The target was the gammaproteobacterial UPF0250 protein ENK38_04095: MTDQDSPLSFPCDFPIKVMGRTSDTLEAEVRAIIDRHTTETAQLEITTRLSKGGKYSSITIRLRADSRQQLDAIYRDLTACEQVLMAL

The starting binder was a 119-residue nanobody, numbered sequentially here: EVQLVESGGGLVQPGGSLTLSCAASGFTISEPNHAWYRQAPGKKRELVAGIKSSGDTFYMDSVKGRFTISRDNAKNSVYLQMNSLRAEDTAVYYCATLVRRYSLFLRVWGQGTLVTVSS

Backbone model:
């Protein structure tokens, strides 16, 4: 019953977009979160862009997602990260 | 069952003001972070402003000082007050959030509301 709201077929390519306050640790924290829930990093692409003034970082994570549970765990950890303002 | 519905868009002259509303149903707005995005014709959707569950707000440089995001828990709604509007602000505005349901996270977007800034 839990997957009736999930249109995803796994495995799938899944983009996650994270906006956070730019800091020396933001990218490392986000990468650590993704790495905890990803067993093969060869399919993982992480790119970062700064806002015009440099106050915010937009981090795009493209991963080969293996399950809904993997994605939910990633989002749980991202939303708990204080430096992350939005993850969609 | 979970929804976000935007309203308040319209035509306004440069220098004018509009208030956008984002009404939530199926969940309580006090828990997740909320954001406004916009998409101008021919461009990709971009983040504009957001409010964290803590109440902390953030704004992209292009709108900082002109736009204010707020939350009204009693009305289960998020607002975007847009002042000193410019032609560059013309776009469809979307509100979005990440909602926790049971043990799952759902990305929820509204349908969008059009803002046109033109003389």
């Amino acid at each position: 019953m839990t997957d009736q709201d999930s249109p995803l077929s796994f495995p799938c390519d899944f983009p996650i977009k994270v906006m956070g306050r730019t800091s020396d640790t933001l990218e490392a924290e986000v990468r650590a979160i993704i790495d905890r829930h990803t067993t093969e990093t060869a399919q993982l692409e992480i790119t970062t862009r700064l806002s015009k003034g440099g106050k915010y970082s937009s981090i795009t994570i493209r991963l080969r997602a293996d399950s809904r549970q993997q994605l939910d765990a990633i989002y749980r950890d991202l939303t708990a990260c204080e430096q992350v303002l939005m993850a969609l | 069952e979970v929804q976000l519905v935007e309203s308040g868009g319209g035509l306004v002259q440069p220098g004018g003001s509009l208030t956008l509303s984002c009404a939530a149903s199926g969940f309580t707005i006090s828990e997740p972070n909320h954001a406004w995005y916009r998409q101008a014709p021919g461009k990709k959707r971009e983040l504009v402003a957001g409010i964290k569950s803590s109440g902390d707000t953030f704004y992209m440089d292009s709108v900082k000082g002109r736009f204010t995001i707020s939350r009204d828990n009693a009305k289960n709604s998020v607002y975007l007050q847009m002042n000193s509007l410019r032609a560059e602000d013309t776009a469809v505005y979307y509100c979005a959030t990440l909602v926790r349901r049971y043990s799952l996270f759902l990305r929820v977007w509204g349908q969008g509301t059009l803002v046109t800034v033109s003389s």

The site comprised a target helix bearing R68, D72, Y75 and R76, the terminal strand from L85 to L88, and strand residues M19 and Y56. The nanobody's CDR3 loop lay along the helix, while all three CDRs and the framework met the strands. All structures and effects on binding described here were computed, and are plausible estimates rather than measurements. Each variant was compared with its parent, the best design up to that point.

The first variant, A35→V/L98→Y, enlarged a CDR1 residue touching target M86 and a CDR3 residue touching target Y75. It seemed to leave predicted affinity far lower. No reliable binding arrangement emerged, possibly because of crowding, although neither change was isolated.

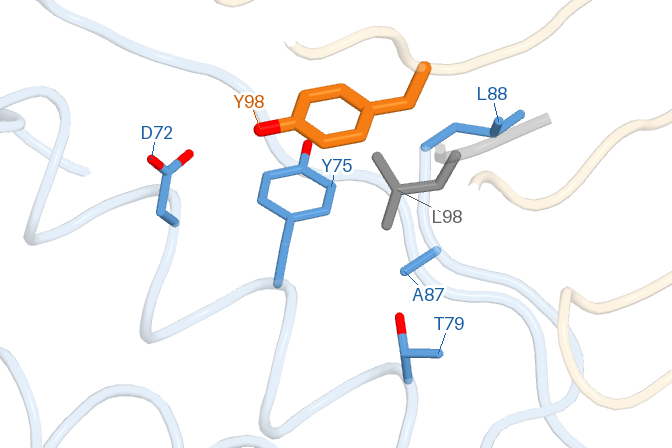
L98→Y is shown with the old side chain gray, the new orange, and target D72, Y75, T79, A87 and L88 blue. In every panel, a dashed line is a polar contact in that particular model; some don't hold up in repeat predictions, and the text doesn't count them.

F105→Y added a hydroxyl to a CDR3 residue that rested against target D72, Y75 and R76 and made backbone hydrogen bonds to R68 and D72. The change appeared not to matter for modelled binding and was not kept. Tyrosine made the same contacts, suggesting that either ring suited the helix.

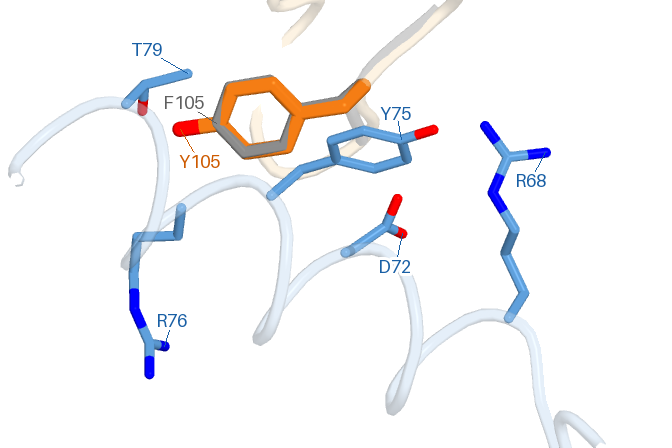
F105→Y is shown with target R68, D72, Y75, R76 and T79.

T97→Y/L98→W placed aromatics in CDR3, where threonine had grazed target L88 and leucine had met Y75. Were the binder to adopt both, the expected result would be a large loss of binding. The complex became uncertain, perhaps for lack of room for the rings.

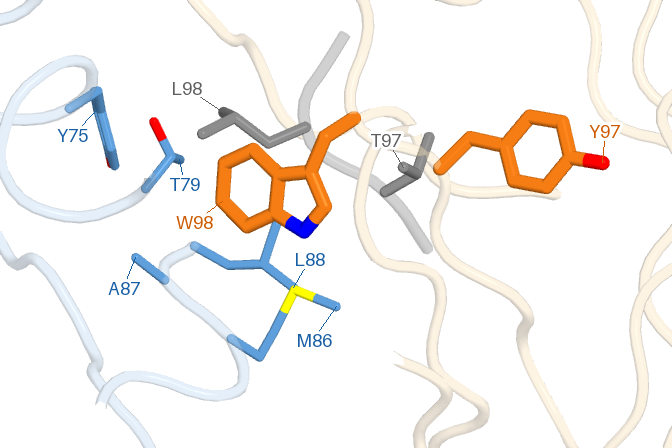
T97→Y/L98→W is overlaid on the parent's pose with target Y75, T79, M86, A87 and L88.

L106→I moved the branch point of a CDR3 side chain that only brushed target D5 and R68. Swapped into the parent, it did not appreciably alter computed binding and was set aside. Isoleucine reached target Q4 and binder D61 met target K55, but binder F58 left target Y56, possibly an even trade.

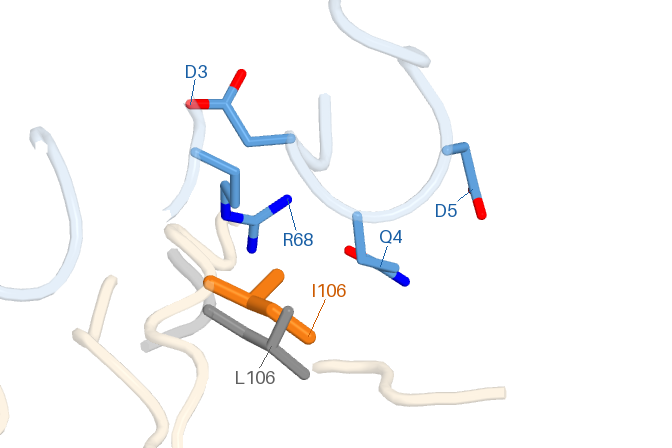
L106→I is shown with target D3, Q4, D5 and R68.

S103→G removed a CDR3 side chain in marginal contact with target D72. The binder was predicted to be neither tighter nor looser, and serine stayed. Glycine made no lasting contact, so the serine had probably contributed little.

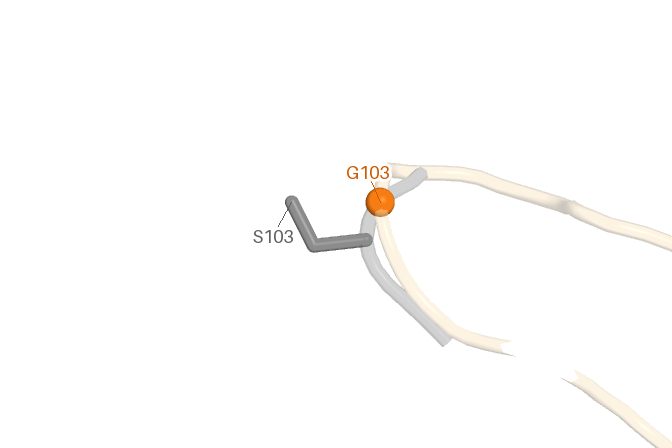
S103→G is shown, with no target residue near enough to draw.

F58→Y/R107→I altered a CDR2 ring lying against target Y56 and L85 and a CDR3 arginine lying against target F14 and L88. The pair appeared to leave modelled affinity much lower. The nanobody could not be placed reliably, leaving no contacts to show which change was responsible.

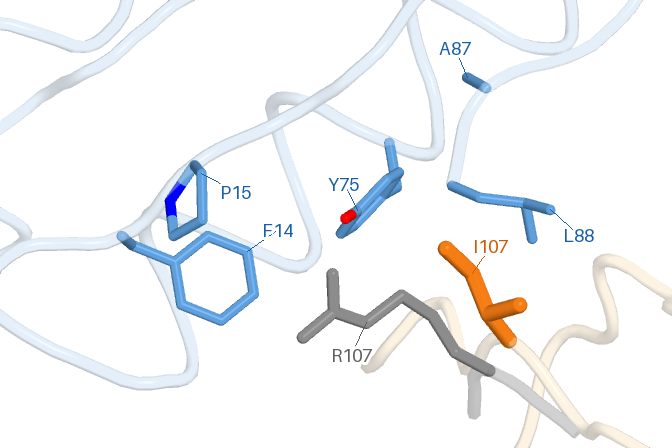
R107→I is overlaid on the parent's pose with target F14, P15, Y75, A87 and L88.

F105→Y/L106→I combined two earlier changes, at the ring on the target helix and the leucine skirting target D5 and R68. Together they seemed to help predicted binding, and this variant became the parent. Tyrosine kept the helix contacts and isoleucine reached target Q4. Since each had been neutral alone, two small benefits may have added up.

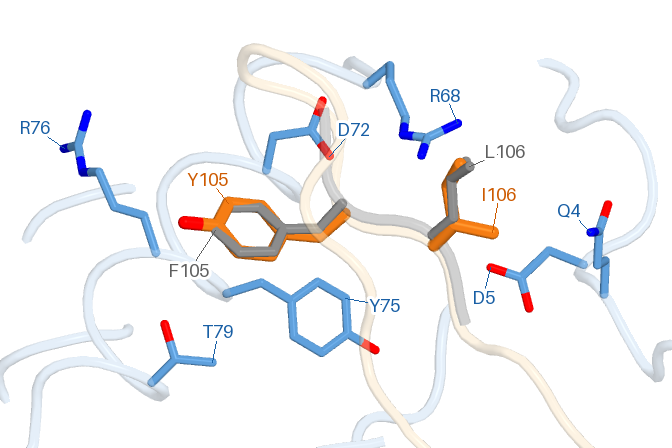
F105→Y/L106→I is shown with target Q4, D5, R68, D72, Y75, R76 and T79.

L104→W enlarged the CDR3 residue resting on target R68. Were the binder to take it on, a severe loss of binding would be expected. No dependable complex was obtained, and the indole may have been too bulky for this part of the helix.

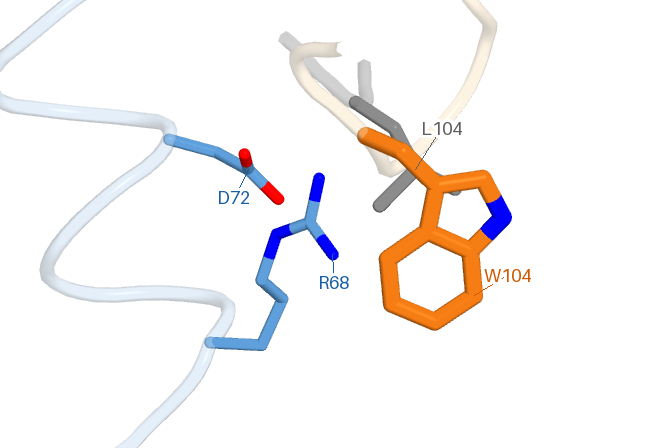
L104→W is overlaid on the parent's pose with target R68 and D72.

Y105→V replaced the ring spanning target D72, Y75 and R76. Introduced into the parent, it greatly impaired computed binding. The nanobody's position became uncertain, plausibly because a short, branched side chain could not cover the surface that phenylalanine and tyrosine had.

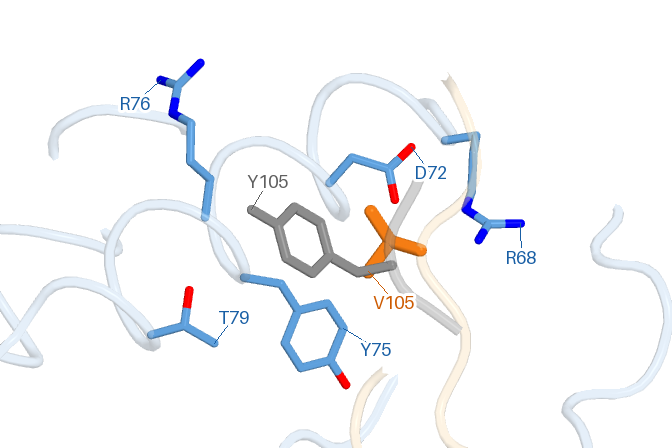
Y105→V is overlaid on the parent's pose with target R68, D72, Y75, R76 and T79.

K52→T/L104→H changed a CDR2 lysine hydrogen-bonded to the backbone of target E82 and the leucine on target R68. Predicted binding was neither tighter nor looser, and the parent stood. In a shifted pose, threonine met target L85, histidine hydrogen-bonded to target D72, and binder D56 formed a salt bridge with target R21. Lost contacts with target Y56 and Q4, and the approach of binder K44 to like-charged target R62, may have offset these gains.

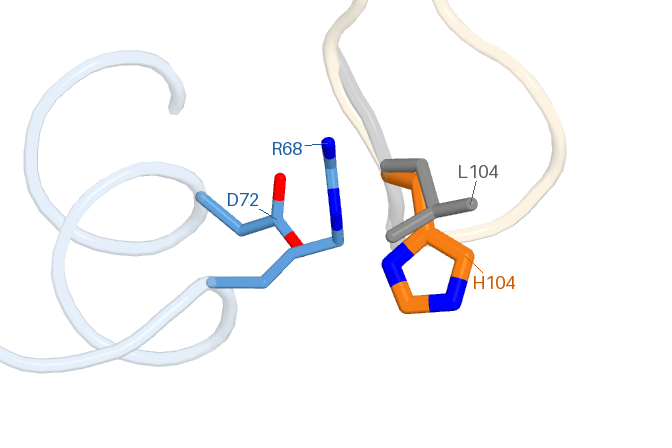
L104→H is shown with target R68 and D72.

F58→V/R107→S shortened the phenylalanine on target L85 and the arginine, which now touched target F14, Y75 and L88 and hydrogen-bonded to the P15 backbone. Computed affinity seemed to fall sharply. No trustworthy pose remained, perhaps because too much nonpolar surface had been removed at one or both positions.

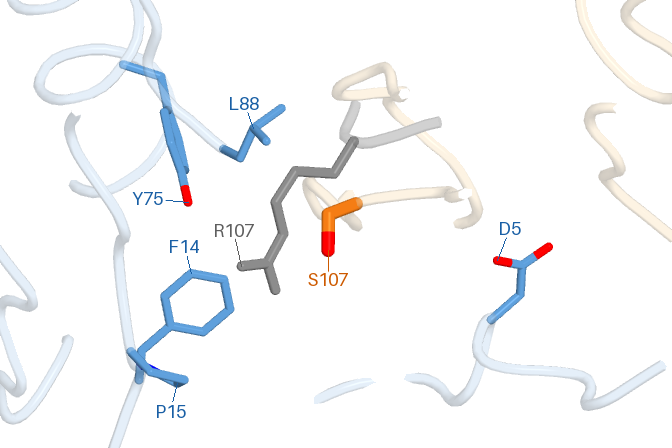
R107→S is shown with target D5, F14, P15, Y75 and L88.

L98→W, now alone, replaced the leucine against target Y75. It appeared to hurt predicted binding badly. The complex was again unresolved, showing that tryptophan sufficed for the loss and suggesting a confined space between the target's helix and terminal strand.

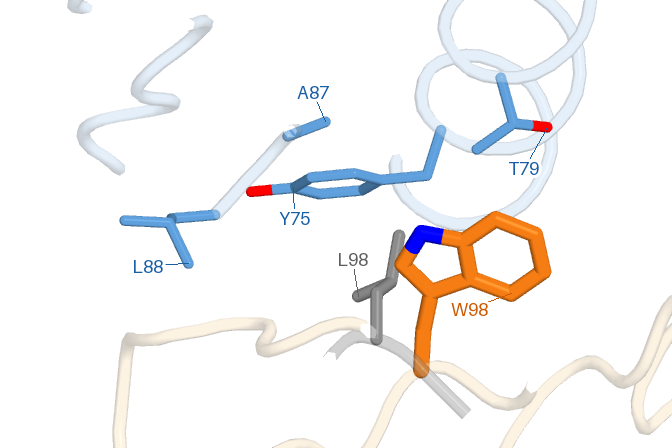
L98→W is shown with target Y75, T79, A87 and L88.

V99→A trimmed a CDR3 residue that had no persistent contact with the target. Adopting it was expected to improve binding, and the variant became the parent. Alanine made no steady contact either, so the contacts did not explain the gain; an effect on loop shape was one possibility.

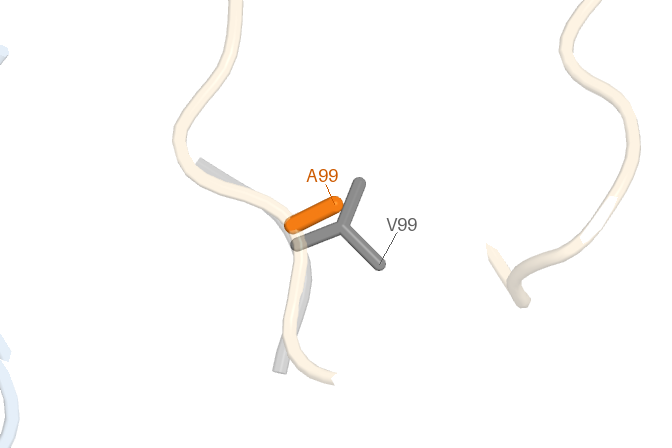
V99→A is shown, with no target residue near enough to draw.

Y59→H/Y105→L exchanged a CDR2 tyrosine that made a backbone hydrogen bond to target Y56 and the tyrosine on the target helix. Placed in the parent, the pair strongly impaired modelled binding. The pose moved, histidine held no stable contact, and binder N33 lost its bond to target L85. Leucine touched target L71 and Y75 but lacked the bonds to R68 and D72. This fitted a preference for a ring at binder position 105, although histidine may have shared the blame.

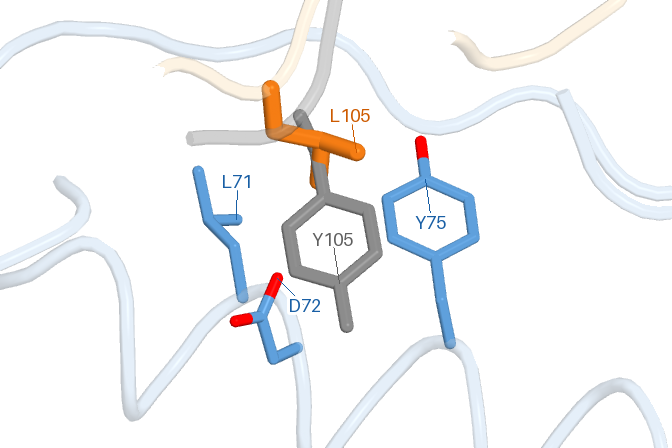
Y105→L is shown with target L71, D72 and Y75, the parent overlaid on the variant's pose.

R107→P replaced the arginine that lay against target F14, Y75 and L88 and bonded to the P15 backbone. By prediction it made a tighter binder, which became the parent. Proline retained target Y75 and L88, while binder L47, A96 and L98 gained contacts with target Y56, L88 and A87, respectively. Its compact, rigid ring may have steadied CDR3 and let the nanobody sit closer.

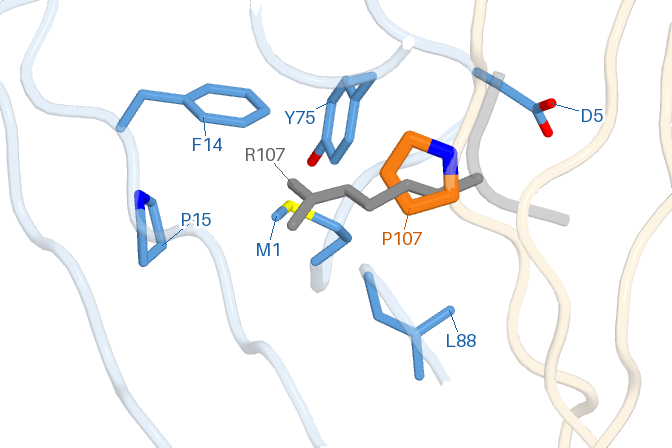
R107→P is shown with target M1, D5, F14, P15, Y75 and L88.

S103→G/L104→R changed the serine grazing target D72 and the leucine on target R68. This seemed to leave predicted affinity where it was, and neither change was kept. Arginine still lay against target R68, and any repulsion between them may have been balanced by new contacts from binder V2 and I106 to target Q4.

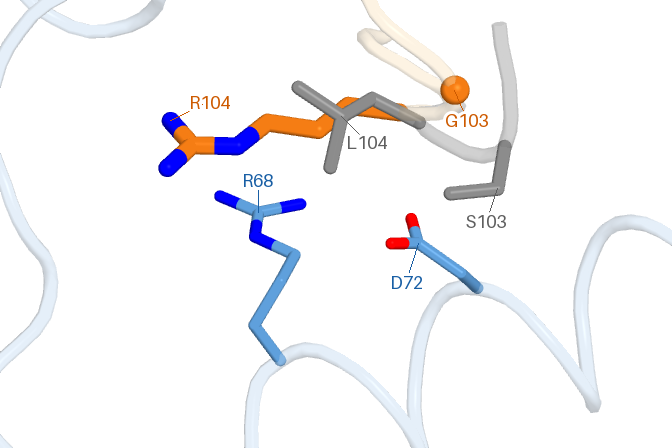
S103→G/L104→R is shown with target R68 and D72.

L104→T put a small polar residue in place of the leucine touching target R68. It appeared to make little difference to computed binding, and leucine stayed. Threonine preserved that contact, although binder F58 lost target Y56, suggesting that position 104 did not require a strongly hydrophobic side chain.

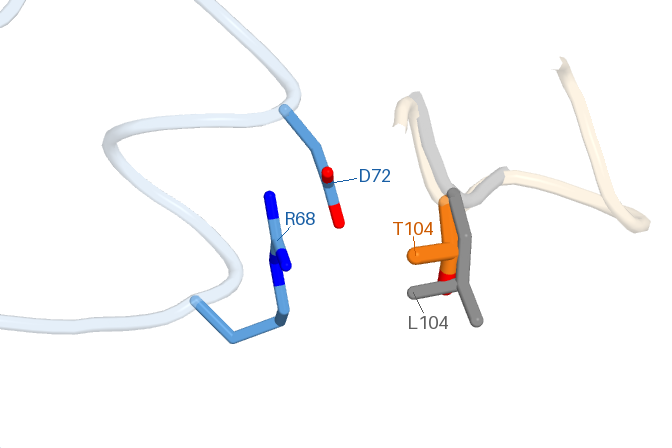
L104→T is shown with target R68 and D72.

N33→E/L98→K introduced charges at a CDR1 asparagine hydrogen-bonded to the backbone of target L85 and at the leucine touching target Y75 and A87. Were the binder to carry both, the predicted result would be a heavy loss of binding. No credible arrangement was found, possibly reflecting the cost of burying either charge.

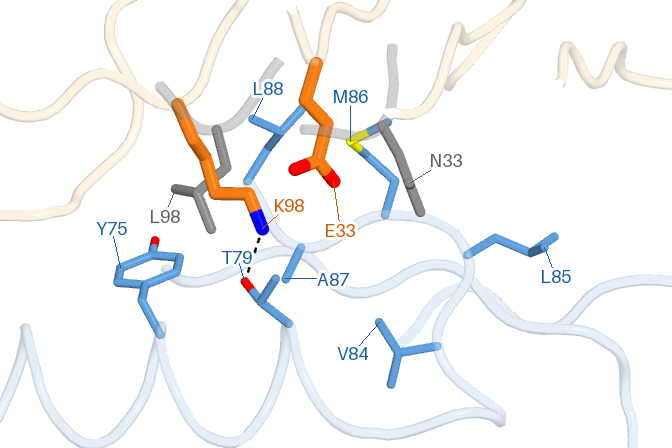
N33→E/L98→K is shown with target Y75, T79 and V84 to L88.

The best design overall carried V99→A/F105→Y/L106→I/R107→P, all in CDR3. Its interface was modelled with confidence, and it was predicted to bind far better than the starting nanobody.

Its sequence was: EVQLVESGGGLVQPGGSLTLSCAASGFTISEPNHAWYRQAPGKKRELVAGIKSSGDTFYMDSVKGRFTISRDNAKNSVYLQMNSLRAEDTAVYYCATLARRYSLYIPVWGQGTLVTVSS

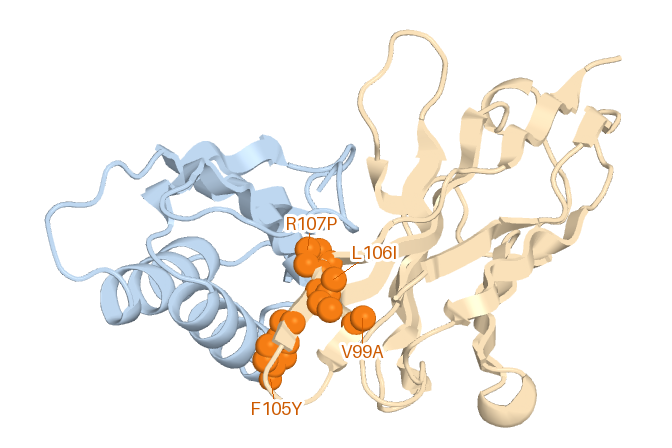
The final complex is shown with the target pale blue, the binder pale orange and the changed side chains as orange spheres.

Taken together, the predictions favored a snug, largely nonpolar fit around target Y75 and L88. Three CDR3 positions carried it: an aromatic ring at 105 along the helix, leucine at 98 against target Y75 and A87, and proline at 107 against target Y75 and L88. Binder Y105 was favored in combination with I106, as was a small alanine at 99, away from the contacts. Binder N33, A35, Y37, F58 and W109 lined the target's terminal strand and seemed best retained, although none was changed alone. Binder positions 103 and 104 were more permissive.

The predictions disfavored tryptophan at binder position 98 or 104 and loss of the ring at 105. On the weaker evidence of paired changes, they also argued against other bulk or charge at 98 and against replacing F58 together with R107. New polar contacts did not by themselves ensure better predicted binding, and shape appeared to matter more.